# Designing a minibinder against a YdhG-like domain-containing protein

Our target is a YdhG-like domain-containing protein.

Target sequence: MTVNSIAEYIDQYDGEVQQRLLTVYELIRSAAPHTAVESISWRMPTFKLDTEPLFFFTAAKRHISFYPTAEVIAHFDSDLDGYGTTEHAIQFPHNAPLPIELIRQIIDWRLQQLPSGNS

Starting binder: MSEKAREFIRLARELVRNEGDPEAAERLAREIAELFGKVSAEELSRVIRELGEKEVGDFLFVLKKYDGDTADEFPSVVLRQ

Predicted complex (target, then binder):
């Protein structure tokens, strides 16, 4: 099955998982510059700026996976003590509220690393 | 290519072929997780290059339905671009 847009990816889900995916999407879209391009890479929702990946996110059976880069995860290490992480992913369980303010802080930090055109 | 890398590729392709069979897919995901703990970073890089972006994406998409932890640990090479 081929998915060509973030909207198509999110449409594959329903209920709470779909709403969580939409929430993550909206948090990124609202913070990112309009020049950040939406795409699908490795069959994952992707935001890019100037061909550089900014974020990936996806749903797994029991969590949302959020990929803000390994450097960002290392930076937020102590703030992530309550979450599962890998070198590249933060895992937000479906059975707990999404930490909106923490996700917003992570997104903002990643975006501040970039050369600013509109910030 | 090592025997473990070839076996990983075989299991990854078999997982995707069995997407419509939850019981088979769950068993394959467990086998993949076990093998993942035994492969080196170099072996995983060979697996990724052999499969290519489309097959890796399909594999991870199916794997996430059964084992999100392994799926989130697998692709340091994938996510380095």
């Amino acid at each position: 099955m081929t998915v060509n847009s973030i909207a198509e990816y999110i449409d594959q889900y329903d209920g709470e998982v779909q709403q969580r995916l939409l929430t993550v999407y909206e948090l990124i879209r609202s913070a990112a510059p309009h020049t950040a391009v939406e795409s699908i890479s490795w069959r994952m929702p992707t935001f890019k700026l100037d061909t550089e990946p900014l974020f990936f996110f996806t749903a797994a059976k029991r969590h949302i996976s959020f990929y803000p880069t390994a450097e960002v995860i290392a930076h937020f290490d102590s703030d992530l003590d309550g979450y599962g992480t890998t070198e590249h992913a933060i895992q937000f369980p479906h059975n707990a509220p999404l930490p909106i303010e923490l996700i917003r802080q992570i997104i903002d930090w990643r975006l501040q690393q970039l050369p600013s055109g509109n910030s | 290519m090592s025997e473990k890398a070839r076996e990983f590729i075989r299991l990854a392709r078999e997982l995707v072929r069995n997407e419509g069979d939850p019981e088979a897919a769950e068993r394959l995901a467990r086998e993949i997780a076990e093998l993942f703990g035994k492969v080196s970073a170099e072996e995983l890089s060979r697996v990724i290059r052999e499969l290519g972006e489309k097959e890796v994406g399909d594999f991870l998409f199916v794997l996430k339905k059964y084992d999100g932890d392994t799926a989130d640990e697998f692709p340091s090479v994938v996510l380095r671009q």

Every structure and every change in binding here is computed, and none has been checked by experiment.

## Around the target's Trp42 and Tyr67

We begin with two mutations in the binder, Glu53→Tyr and Gly57→Gln, which together are predicted to weaken binding greatly. Both sit in helix 4. Glu53 lies against the target's Trp42 and hydrogen-bonds to its backbone, while Gly57 grazes the target's Trp42 and Arg43. Larger side chains may crowd this loop, but the mutant cannot be placed reliably, so we have no new contacts to inspect.

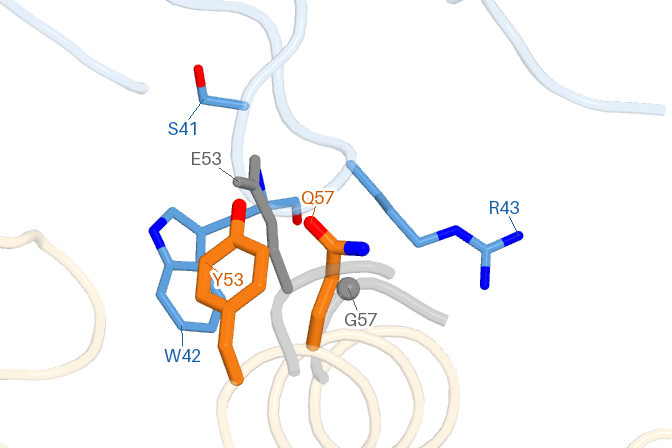
Binder mutations Glu53→Tyr and Gly57→Gln, with old side chains in gray, new ones in orange, and the target's Ser41, Trp42 and Arg43 in blue. Throughout, dashed lines are the polar contacts of just the one model drawn; some don't hold up in repeat predictions, and the text doesn't count them.

Back on the starting design, we try Gly52→Ala with Asp72→Glu, and this mutant ranks far lower. The binder's Gly52, in a loop, only brushes the target's Trp42. Its Asp72, in helix 5, hydrogen-bonds to the target's His63, Ser65, Tyr67 and Gln91. Glutamate keeps the charge but may be too long for that network. With no dependable model of the complex, either mutation could be responsible.

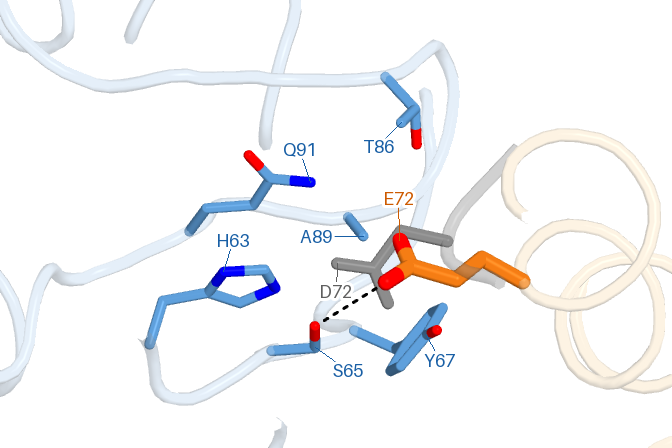
Asp72→Glu among the target's His63, Ser65, Tyr67 and Gln91.

Pairing Glu53→Val with Asp72→Asn underperforms badly in silico, again without a trustworthy binding position. Valine's side chain cannot hydrogen-bond to the backbone of the target's Trp42. Asparagine keeps aspartate's size but loses the charge and replaces an acceptor with a donor. We cannot separate these effects, and we keep the starting design.

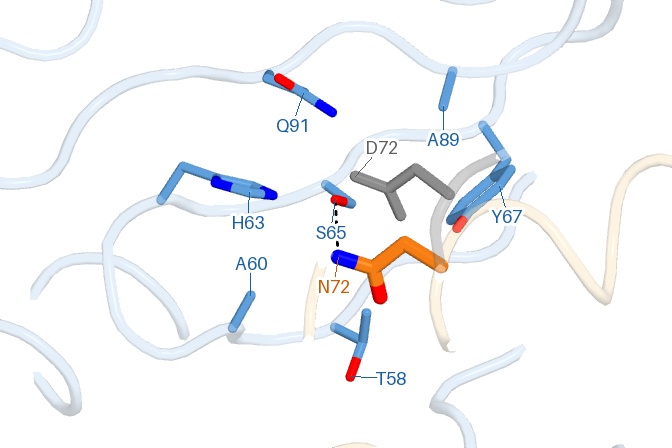
Asp72→Asn beside the target's His63, Ser65, Tyr67 and Gln91.

## The target's strands and neighboring loops

Now take Lys64→His, in the binder's helix 4. It is predicted to strengthen binding. Like lysine, histidine rests on the target's Thr58 and Ala60, hydrogen-bonds to its Tyr67, and pairs backbone to backbone with its Lys61. Elsewhere, the binder's Phe61 loses touch with the target's Gln12. These contacts do not explain the gain, but His64 joins the best design so far.

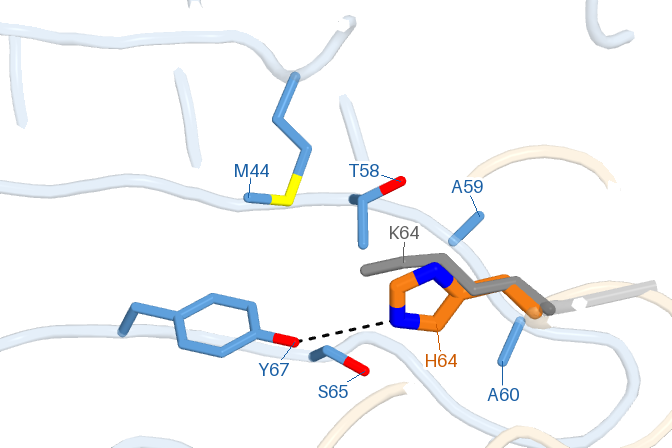
Lys64→His near the target's Thr58, Ala60 and Tyr67.

With Val78→Leu, in helix 5, the modelled interaction is essentially unchanged. Either hydrophobic side chain leans on the target's Trp42, and the extra carbon seems to add little. Val78 stays.

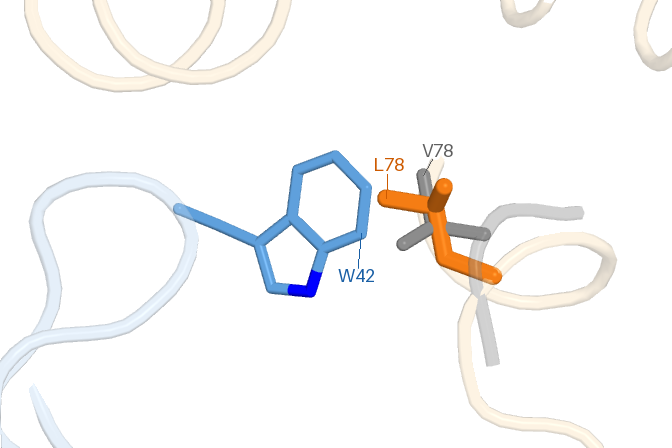
Val78→Leu next to the target's Trp42.

Next come Asp69→Gln and Ser76→Asp, both in helix 5, and the pair outperforms the best design so far in silico. Binder position 69 keeps its hydrogen bond to the target's Gln91. At position 76, serine hydrogen-bonds to the target's Glu87 and His88; aspartate bonds to His88 and also presses against it, despite bringing a negative charge near Glu87. The binder's Arg80 now nestles against that glutamate, and its Phe61 regains the target's Gln12. A closer fit to the loop may outweigh the repulsion, though neither mutation is tested alone. We carry both forward.

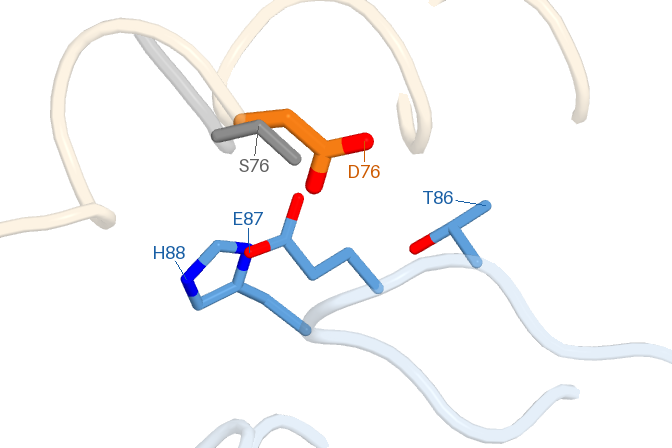
Ser76→Asp beside the target's Thr86, Glu87 and His88.

When we add Lys65→Gly and Pro75→Phe, the modelled interaction gets stronger. Binder position 65, in helix 4, hardly meets the target's Lys61 before or after. In helix 5, proline only skims the target's Tyr67, whereas phenylalanine settles against its Trp42, Met44, Phe56 and Tyr67. Nearby contacts shift too: the binder's Asp76 gains hydrogen bonds to the target's Thr86 and the Glu87 backbone, while the binder's Asp72 loses its backbone bond to Thr86. Covering a hydrophobic patch with an aromatic ring is a plausible reason for the gain, but the result belongs to the pair, and we keep both.

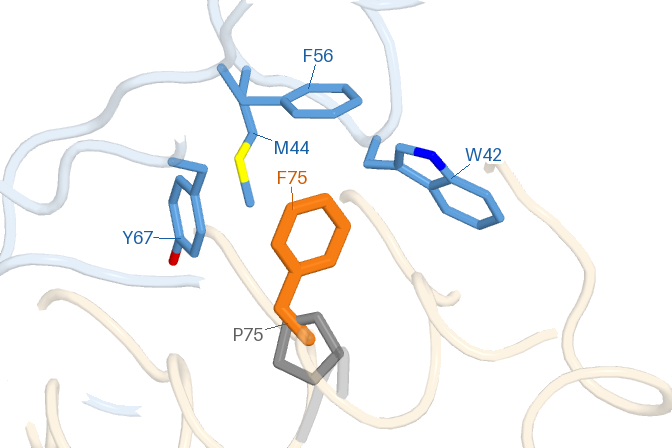
Pro75→Phe with the target's Trp42, Met44, Phe56 and Tyr67.

The mutant carrying Gly57→Tyr and His64→Tyr ranks far lower. The binder's Tyr57 now lies on the target's Trp42 and Arg43, and its Tyr64 adds the target's Met44 to histidine's contacts. Yet the binder's Glu53 loses its hydrogen bond, and its Phe61 and Phe75 let go of the target's Tyr9 and Phe56, respectively. The added bulk may disturb how the binder sits. Neither mutation is kept.

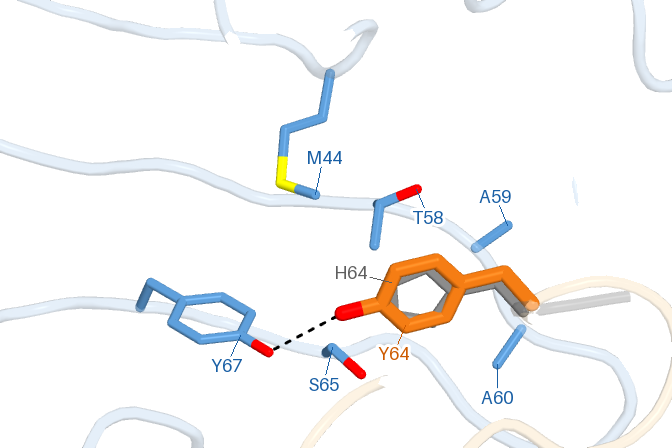
His64→Tyr near the target's Met44, Thr58, Ala60 and Tyr67.

## Around the binder's helix 4

Glu19→Asn with Glu53→Asp leaves predicted binding about where it is. Binder position 19, in a loop, gives up a faint contact with the target's Arg43. The shorter Asp53 scarcely reaches the target's Trp42 and loses the hydrogen bond, while a salt bridge appears between the binder's Glu26 and the target's Lys61. The lost bond may be dispensable, or compensated. We adopt neither mutation.

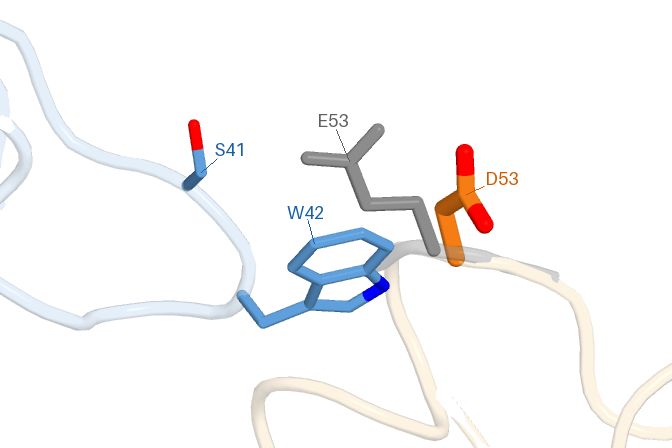
Glu53→Asp beside the target's Ser41 and Trp42.

Val56→Leu ranks about level with the best design so far. Leucine takes over valine's contact with the target's Trp42, and the binder's Asp76 picks up packing against the target's His88. Valine appears to be enough here, so it stays.

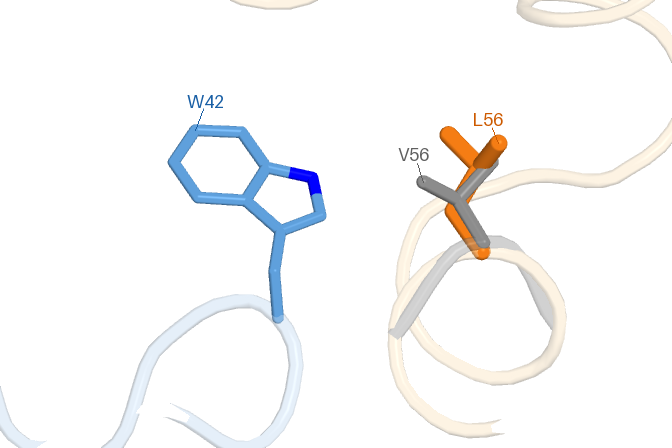
Val56→Leu against the target's Trp42.

Combine Phe61→Gln with His64→Tyr, and the modelled interaction holds steady. Phenylalanine spans the target's Tyr9, Gln12 and Arg43, while glutamine retains only Arg43. Tyrosine preserves histidine's contacts. Elsewhere, the binder's Glu53 loses its hydrogen bond and its Leu79 gains the target's Tyr67. We keep neither mutation, but notice that Tyr64 is tolerated here. That points to Gly57→Tyr as the likelier problem in the double tyrosine mutant.

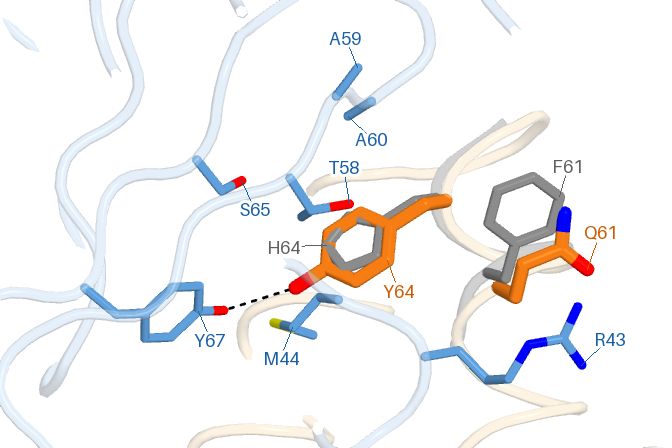
Phe61→Gln and His64→Tyr with the target's Arg43, Thr58, Ala60 and Tyr67.

## From the target's His88 loop across to Arg43

On its own, Asp76→Phe is predicted to weaken binding. Aspartate hydrogen-bonds to the target's Thr86 and His88 and to the backbone of its Glu87 and His88. Phenylalanine lies against Glu87 and His88 but offers no such bonds. The binder also loses Arg80's salt bridge to the target's Glu87, and Glu53's hydrogen bond. This loop seems to prefer a polar partner, so Asp76 remains.

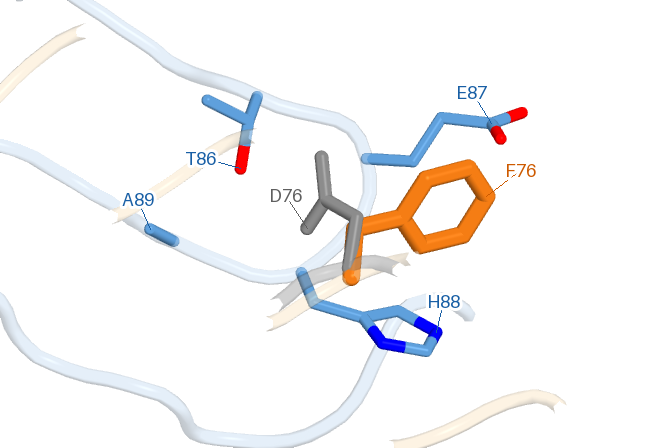
Asp76→Phe beside the target's Thr86, Glu87, His88 and Ala89.

In helix 4, Asp58→Ile makes no appreciable difference in silico. Aspartate forms a salt bridge with the target's Arg43, which isoleucine hardly reaches. Perhaps the bridge earns little because water competes for both charges. We stay with Asp58.

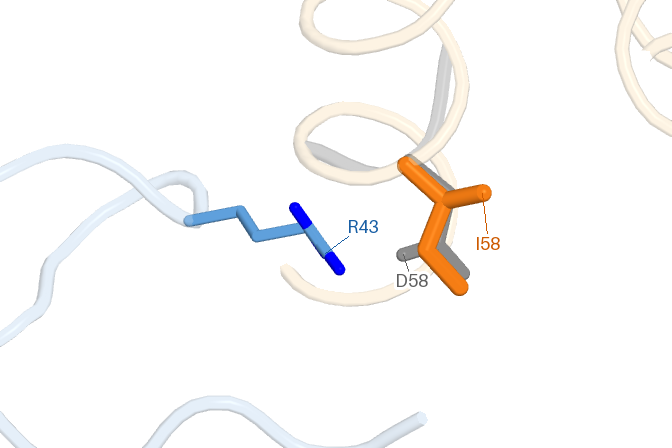
Asp58→Ile near the target's Arg43.

With Asp72→Leu and Leu79→Asn, both in helix 5, the modelled interaction gets much weaker. The binder's Leu72 still touches the target's Ser65, Tyr67 and Gln91, but aspartate's hydrogen bonds are gone. Its Asn79 keeps leucine's contact with the target's His88 and loses the one with Phe56. We have put a greasy group in a polar site and a polar group by an aromatic one, and either could be costly. Both are dropped.

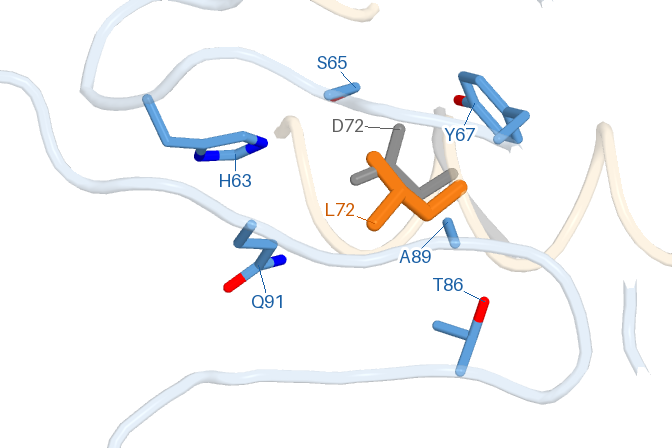
Asp72→Leu among the target's His63, Ser65, Tyr67 and Gln91.

Asp58→Gln together with Phe61→Trp ranks much the same as the best design so far. Glutamine gives up the salt bridge to the target's Arg43, and tryptophan covers the target's Tyr9, Gln12 and Arg43 just as phenylalanine does. The larger ring finds no new partner, and neither mutation goes forward.

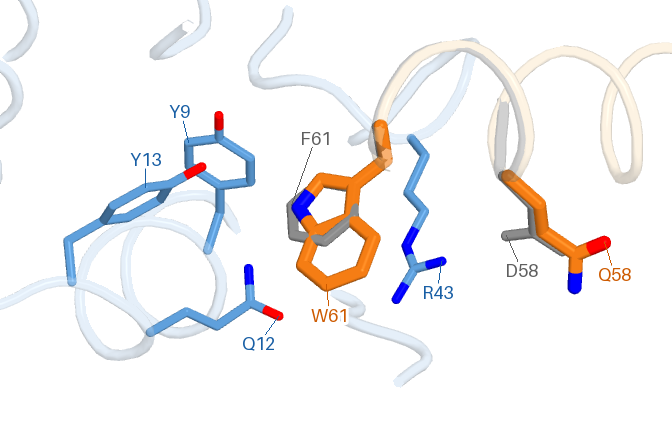
Asp58→Gln and Phe61→Trp with the target's Tyr9, Gln12, Tyr13 and Arg43.

For Glu73→Arg plus Val78→Ile, in helix 5, predicted binding is about equal. Arginine rests on the target's Thr86, which glutamate only grazes, and isoleucine keeps valine's contact with the target's Trp42. The binder's Asp76 and Arg80 add packing on the target's His88 and Glu87. The extra contact brings no evident benefit, so we leave the design alone.

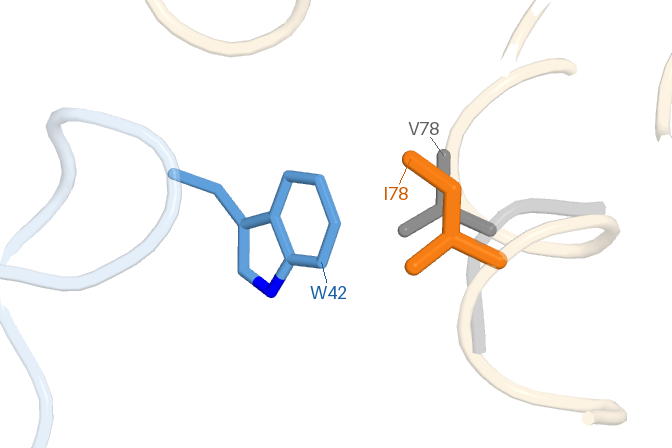
Val78→Ile next to the target's Trp42.

## The target's sheet near Thr58 and Ser65

His64→Arg performs on a par with the best design so far in silico. Arginine keeps the contacts with the target's Thr58, Ala60 and Lys61 backbone, reaches its Met44, and loses the hydrogen bond to its Tyr67. Since a long, positive side chain is tolerated, histidine's earlier advantage over lysine is hard to attribute simply to its ring or to lost charge. His64 stays.

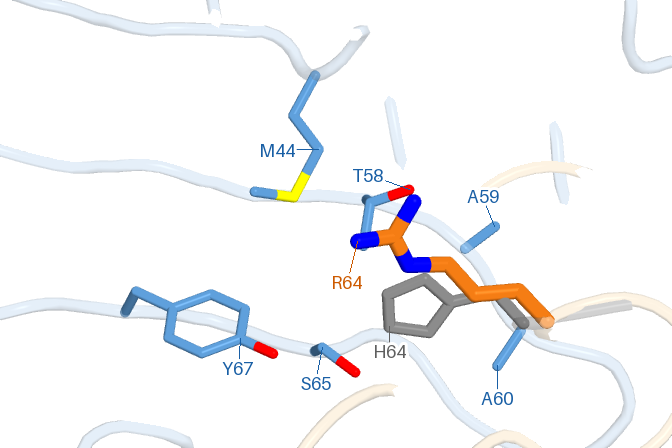
His64→Arg near the target's Met44, Thr58, Ala60 and Tyr67.

Pair His64→Arg with Gly65→Asp, and the ranking again hardly moves. Arginine makes the same trade, and the binder's Leu79 gains contact with the target's Tyr67. Aspartate, like glycine, only brushes the target's Lys61, forming no salt bridge despite the opposite charges. Neither is retained.

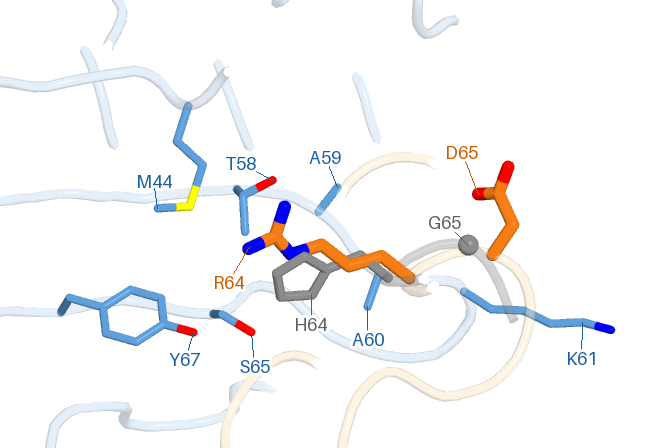
His64→Arg and Gly65→Asp with the target's Met44, Thr58, Lys61 and Tyr67.

Asp72→Phe with Asp76→Gln is predicted to weaken binding sharply. Phenylalanine spreads over the target's Ser65, Tyr67, Thr85, Thr86, Ala89, Ile90 and Gln91, but makes none of aspartate's hydrogen bonds. Glutamine holds the target's Thr86 while losing its Glu87 and His88. The binder's Glu53 and His64 also lose their bonds to the target's Trp42 and Tyr67. Broader packing apparently cannot replace these polar contacts, though we cannot divide the loss between the mutations. We keep neither.

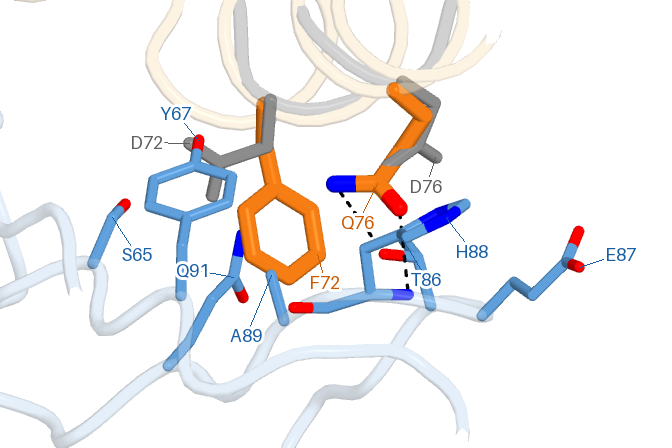
Asp72→Phe and Asp76→Gln with the target's Ser65, Tyr67, Thr86, Glu87, His88 and Gln91.

## The whole interface

Our best design overall carries Lys64→His, Lys65→Gly, Asp69→Gln, Pro75→Phe and Ser76→Asp. It ranks far higher than the starting design, and its interface is predicted with confidence.

Final binder: MSEKAREFIRLARELVRNEGDPEAAERLAREIAELFGKVSAEELSRVIRELGEKEVGDFLFVLHGYDGQTADEFFDVVLRQ

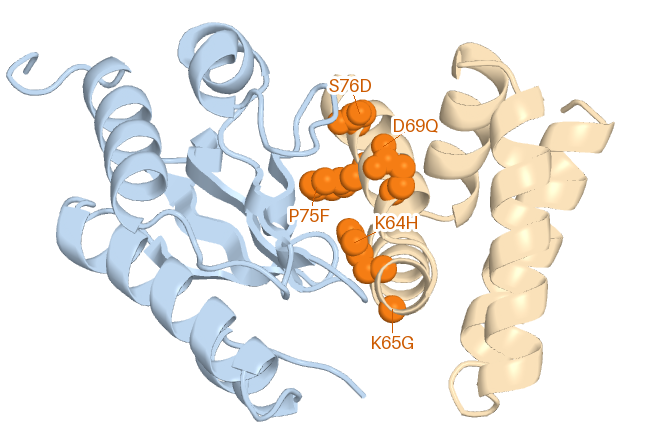
The final complex, with the target in pale blue, the binder in pale orange, and side chains that differ from the start as orange spheres.

So what does this target want from a binder? The predictions favor a helix 5 that combines short polar side chains with hydrophobic ones. Aspartate at binder position 72 serves the target's His63, Ser65, Tyr67 and Gln91. Every mutant replacing it ranks far lower, although each carries another mutation too. Aspartate at 76 suits the target's loop from Thr86 to His88. Phenylalanine at 75 covers the target's Trp42, Met44, Phe56 and Tyr67, with the binder's Leu79 alongside and its Gln69 and Arg80 supplying further polar contacts.

The predictions also favor histidine over lysine at binder position 64, with arginine comparable to histidine. Aliphatic side chains at 56 and 78 meet the target's Trp42, and valine suffices. Binder positions 58, 61, 65 and 73 appear more forgiving.

What the predictions discourage is a hydrophobic ring at 76 and, judging from paired mutations, bulk at 57 or any of the tested replacements at 72. Above all, they argue against trading the hydrogen bonds of the binder's Asp72 and Asp76 for more packing.